Target: DUF6129 domain-containing protein from Pseudomonadota, MIAEDTLAKVVAQVDSVGLGEATITALRQAWPGVHFTYCSEDEVPARLKPVADGRDFGVYLVSGAEHCVAFTDHLEAATGLVLAARSEED

Starting minibinder: SFAYKYKDELSKIIDKVEEKPSEETRKEAVDELVEAFKEYIKEEGIDIDDEEEFQEALSGFKTLAKYVMDNYGFSEEDKRKVFEELMKVQ

A model of the two together, with the target as the first chain:
Amino acid sequence: MIAEDTLAKVVAQVDSVGLGEATITALRQAWPGVHFTYCSEDEVPARLKPVADGRDFGVYLVSGAEHCVAFTDHLEAATGLVLAARSEED
Amino acid sequence: SFAYKYKDELSKIIDKVEEKPSEETRKEAVDELVEAFKEYIKEEGIDIDDEEEFQEALSGFKTLAKYVMDNYGFSEEDKRKVFEELMKVQ
């Protein structure tokens, strides 16, 4: 289970410092019960929609149920976050 | 609500790595991750010659495999090997 407040705080932190290994390490330290990974959003299946958006990334939820590791759109089922960077030229 | 669901093979791999965290266990898990994707393709009837269908399945599995490996102590060498072997499935 991931609280809505936790999701909001994660988005704010990544917005502030950007995606990268250092950011992921800090997130794991702040929320040790939550799993984190990051990737390019181009690597995420095109049919999935993010459950939250940052300035230049999307957030996807992962279930950690004993019999199933799967994407979910329900915070109550989620045990981890995928933070997916959007590639955009300005 | 939608989810890219994977059979409980990823959960079994996670349990194994958690029970006996060692280089040998993670090396076995590399092979098991690749075999789990092959079994998923077979069971779901994914046509590996249909590029769109195969790439969608691969994207979902690669993202979840990265999530597992990032959060369960896999080395960069082992991660690289998994992705190399996944690319050979087609």

All structures and binding outcomes here were computed, not measured.

## Candidate 1

S1A/F2Y/Y6E/Y72K changed four binder loop residues. S1 had hydrogen-bonded to target D73 and touched H74, F2 had no stable partner, Y6 had grazed V69, and Y72 had rested against H35.

Predicted binding decreased. K72 made no lasting contact, E6 only brushed target H67 to V69, and the hydrogen bonds to D73, H35 and F36 disappeared. Those losses may explain the drop, but no single change could be blamed.

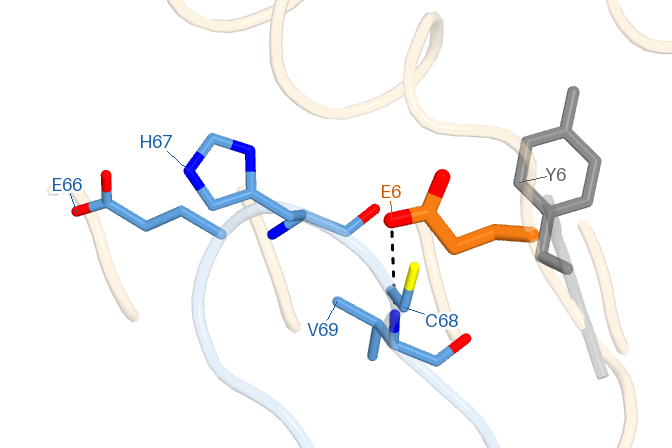
Y6E near target H67, C68 and V69, with the old side chain gray, the new one orange and target residues blue. Here and below, any dashes link polar atoms that lie close in one sampled model; a bond that most other predictions lack is treated as absent in the text.

## Candidate 2

D8G removed a side chain in the binder's first helix that had leaned on target H67.

The computed verdict was essentially no change, and the baseline stayed. G8 formed a backbone hydrogen bond with H67, so the aspartate seemed dispensable.

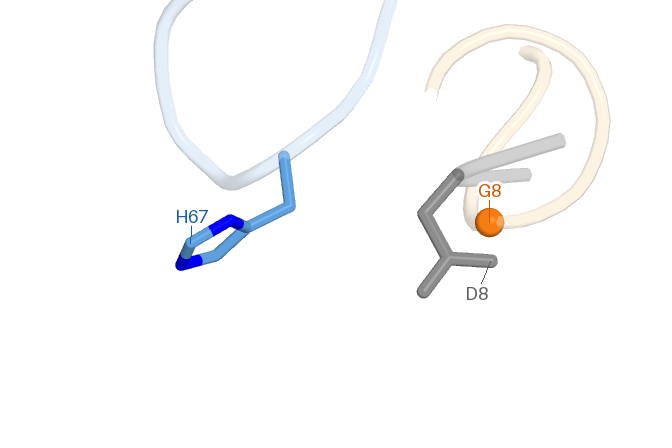
D8G beside target H67.

## Candidate 3

Y67F removed a hydroxyl from the binder's third helix. The tyrosine had hydrogen-bonded to target H35 and packed against H35, T37, V62 and G80.

Y67F was a predicted improvement and became the baseline. Phenylalanine kept all four packing partners, suggesting that the ring mattered more than the bond to H35. The contacts did not explain the gain itself.

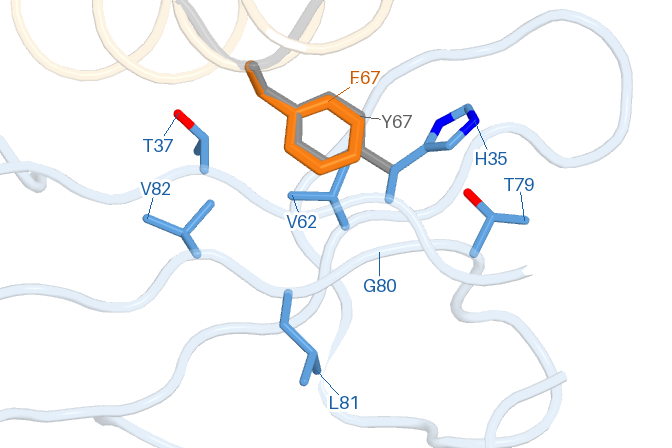
Y67F among target H35, T37, V62 and G80.

## Candidate 4

Y4F made the same swap in the binder's N-terminal loop, where Y4 had lain against target P45, R47, L48 and F71 and hydrogen-bonded to R47.

Modelled engagement of the target waned sharply. F4 held no stable contact, and binder Y6 lost its backbone bond to target V69. The hydroxyl may have helped seat the ring and the loop around it.

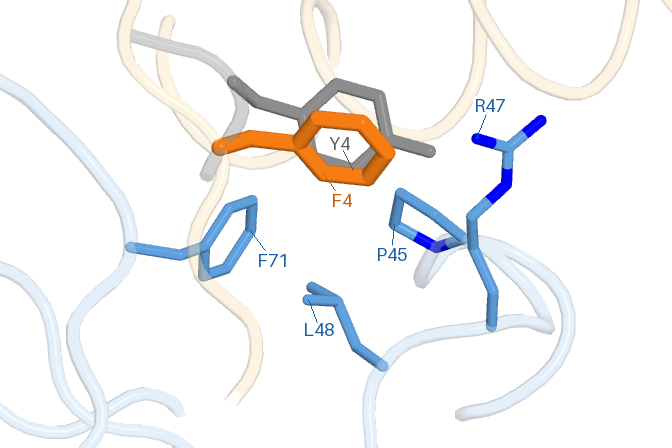
Y4F with target P45, R47, L48 and F71.

## Candidate 5

F2Q/Y4I/F67V/N71Y replaced three aromatics and an asparagine. In the baseline, binder F2 touched target S63, A70, T72 and A77, Y4 lay by P45 and R47, F67 covered the patch around V62, and N71 touched H35 and bonded to the F36 backbone.

Predicted binding fell steeply, and the binder could not be placed reliably. Losing rings at both ends of the interface was a plausible cause.

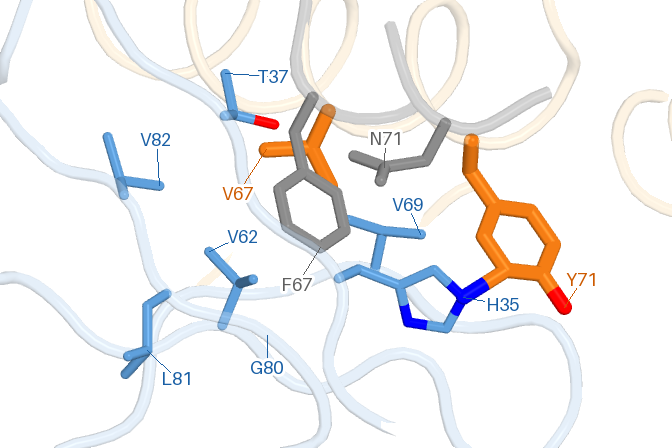
F67V and N71Y near target H35, T37, V62 and G80.

## Candidate 6

A3V/K5F made the N-terminal loop more hydrophobic. Binder A3 had formed a backbone hydrogen bond with target F71, and K5 had rested on C68 and A70.

The predicted verdict was impairment. F5 kept the lysine's partners, while V3 touched L48 but lacked the bond to F71. The extra bulk may have disturbed backbone pairing with the target strand.

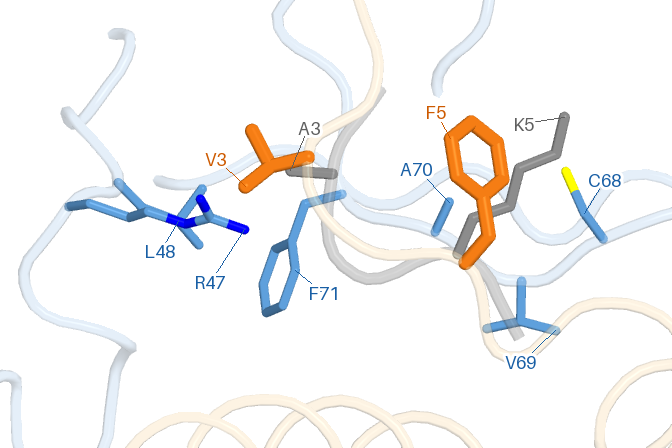
A3V and K5F near target L48, C68, A70 and F71.

## Candidate 7

A3N put a polar side chain on the binder residue whose backbone had paired with target F71.

It was a computed setback. N3 only skimmed F71 and T72, and both its backbone bond and that of binder Y6 to target V69 were gone. As with valine, a larger residue seemed to fit this pairing less well than alanine.

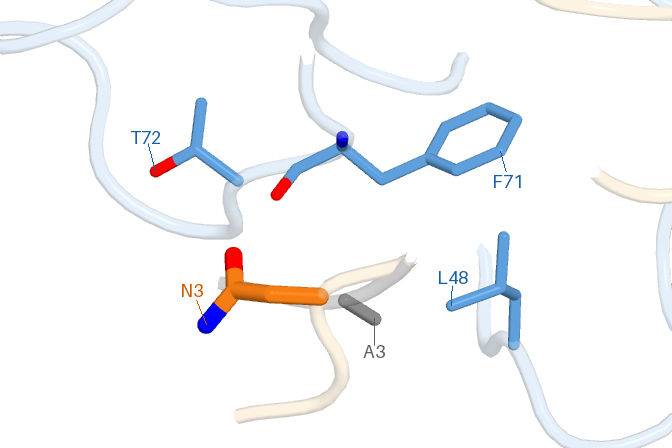
A3N beside target L48, F71 and T72.

## Candidate 8

L10F/G60S/F67S/N71Y altered two binder helices. L10 had packed against target V69, G60 had grazed P45 and F71, F67 had covered H35, T37, V62 and G80, and N71 had bonded to the F36 backbone.

Modelled engagement dropped heavily, leaving no trustworthy arrangement of the complex. Like candidate 5, this one both lost the ring at 67 and carried N71Y, so their effects could not be separated.

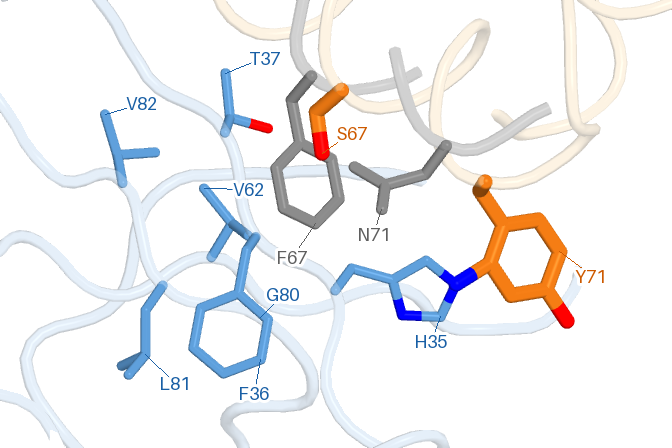
F67S and N71Y near target H35, F36, T37 and V62.

## Candidate 9

Y4W/T63L enlarged two binder side chains. Y4 had contacted target P45, R47, L48 and F71, while T63, in the third helix, had bonded to the E43 backbone and touched F71 and V82.

The predicted change in binding was a decrease. W4 lost R47 and L48. L63 gave up the hydrogen bond but added C39 and V44, while binder F67 and D70 lost contact with target T37. Either change could have shifted the fit.

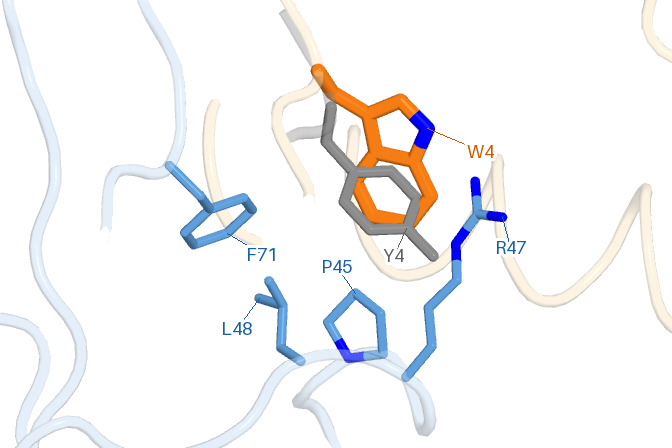
Y4W with target P45, R47, L48 and F71.

## Candidate 10

K5Y/K7R replaced two lysines in the binder's N-terminal loop. Both had touched target C68, and K5 had also reached A70.

The computed verdict was severe impairment. Both new residues made only glancing contacts along target H67 to F71. Lysine's slim, flexible chain may have lain along this surface more easily than the bulkier groups.

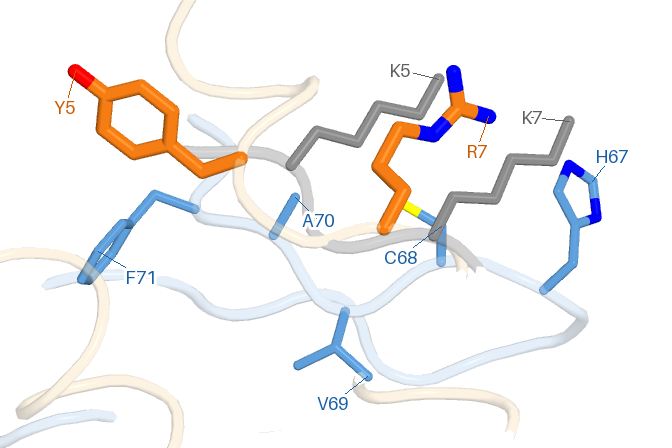
K5Y and K7R along target H67, C68, V69, A70 and F71.

## Candidate 11

K7N shortened and neutralized the binder side chain that had rested on target C68.

This was a large predicted setback. N7 found no stable partner, and the hydrogen bonds from binder Y4 to target R47 and from binder Y6 to target V69 vanished. Position 7 appeared to influence how the whole loop sat.

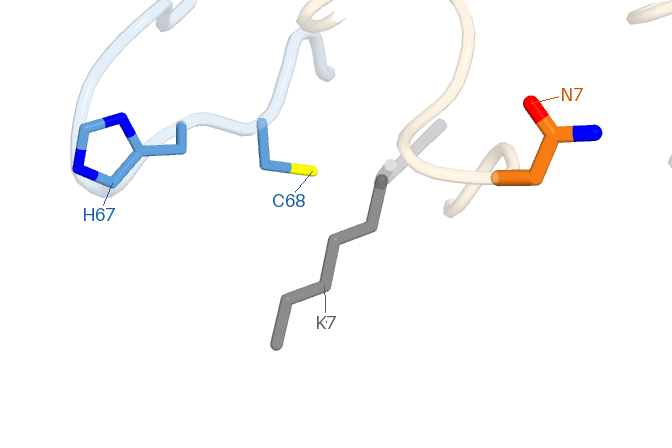
K7N beside target H67 and C68.

## Candidate 12

F2R/S11V/E56T/Y72A changed four separate parts of the binder. F2 had lain against target S63, A70, T72 and A77, S11 had bonded to the H67 and C68 backbone, E56 had formed a salt bridge with R47, and Y72 had touched H35.

Modelled engagement waned drastically, and no dependable binding position emerged. Disturbing so many contacts together may have been too much.

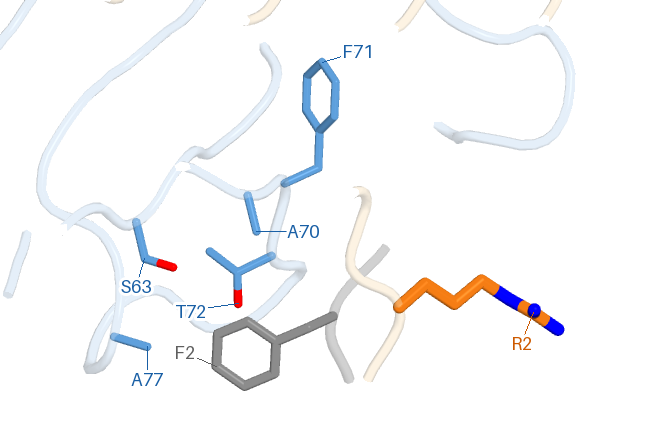
F2R near target S63, A70, T72 and A77.

## Candidate 13

D8P placed proline in the binder's first helix, where the baseline's aspartate only brushed target H67.

Predicted binding decreased greatly. P8 grazed target V69, binder K5 left C68 and A70, and binder Y4 lost its bond to R47. Since glycine had been tolerated, the likely cause was proline's rigid backbone and missing amide hydrogen.

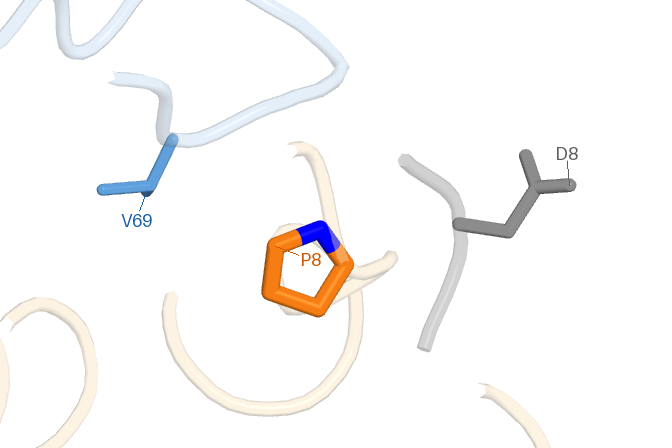
D8P near target V69, with the old binder laid onto the new pose.

## Candidate 14

S59K/L86V changed the binder's third and fourth helices. S59 had bonded to the target E43 backbone and touched P45, whereas L86 had no regular target contact.

The predicted verdict was improvement, and both changes entered the baseline. K59 bonded to the D42 backbone and lay along E43, V44 and P45. A long, positive side chain plausibly suited this acidic stretch, although V86, still out of contact, was not tested separately. The binder's N-terminal loop also gained bonds to target V69, F71 and T72, while its Y4 lost P45, L48 and the R47 bond.

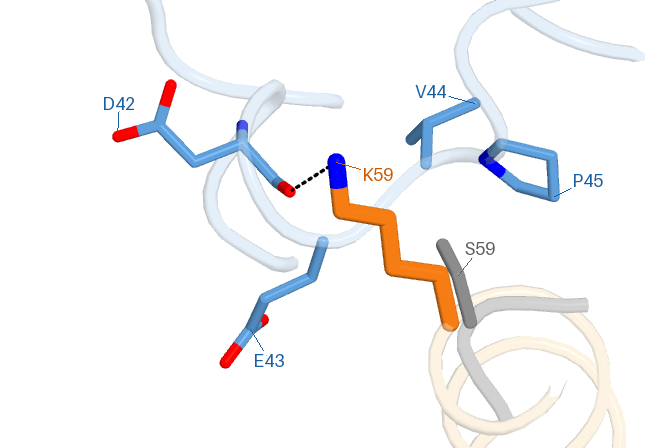
S59K with target D42, E43, V44 and P45.

## Candidate 15

F2N/S11A/T63L/F67Y combined two new changes with one seen earlier and a reversion. Binder F2 now touched target R47 and paired with the F71 backbone, S11 bonded to the H67 and C68 backbone, T63 bonded to the E43 backbone, and F67 covered the V62 patch.

The set was a computed improvement and became the baseline. N2 hydrogen-bonded to target T72, binder A3 resumed pairing with F71, and A11 kept only contact with H67. L63 packed against C39, V44, F71 and V82, a nonpolar group suited to leucine. Y67 kept the ring's contacts and bonded to the G80 backbone. No single change could be credited, but L63 and Y67 evidently could belong to a favorable combination.

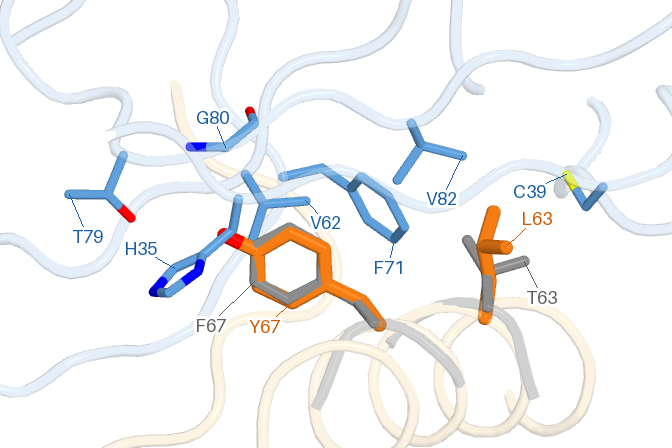
F67Y and T63L among target H35, C39, V62, F71, G80 and V82.

## Candidate 16

D8Y/L10E/K59P/G60A altered the binder's first and third helices. D8 had brushed target H67, L10 had packed against V69, K59 had bonded to the D42 backbone, and G60 had grazed P45 and F71.

Modelled engagement waned markedly, and the baseline stayed. Y8 contacted target H67 to V69, and A60 still only grazed its neighbors. E10 traded V69 for H67, P59 lost the D42 bond, and binder S1 lost its bonds to target D73. A helical proline and a charge replacing leucine were both plausible causes.

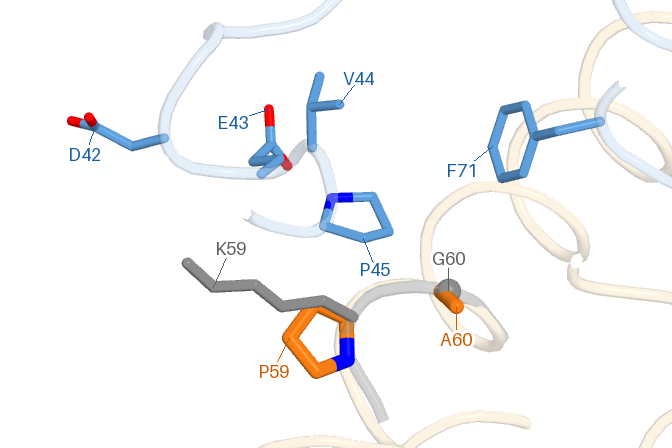
K59P and G60A near target D42, E43, P45 and F71.

## What the predictions favor

The best design was candidate 15, which carried F2N/S11A/S59K/T63L/L86V relative to the start. It had far better predicted binding and a confidently modelled interface.

Final sequence: SNAYKYKDELAKIIDKVEEKPSEETRKEAVDELVEAFKEYIKEEGIDIDDEEEFQEALKGFKLLAKYVMDNYGFSEEDKRKVFEEVMKVQ

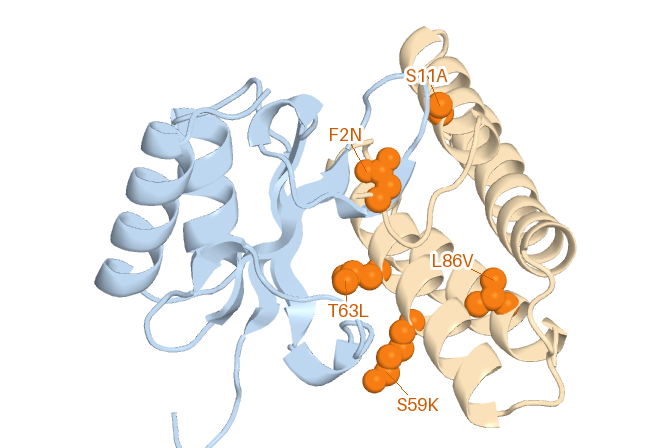
The final complex, with the target pale blue, the binder pale orange and side chains that differ from the start as orange spheres.

The predictions favored an N-terminal binder loop whose backbone paired with target V69, F71 and D73. That loop did best with a small alanine at 3, tyrosine at 4 near target P45, R47 and L48, and lysines at 5 and 7. In the best design, binder N2 bonded to target T72, and L10 supplied nonpolar contact with V69.

On the binder's third helix, the predictions favored an aromatic ring at 67, phenylalanine or tyrosine, over target H35, T37, V62 and G80. The best design also had leucines at 63 and 64 against target F71 and its nonpolar neighbors, lysine at 59 beside D42 and E43, and hydrogen bonds from binder D70, N71 and Y72 to target T37, F36 and H35.

The clearest things to avoid were phenylalanine at binder position 4, asparagine at 3 or 7, and proline at 8. Aromatics at 5, small residues at 67, tyrosine at 71 and proline at 59 also accompanied poorer predictions, but only alongside other changes.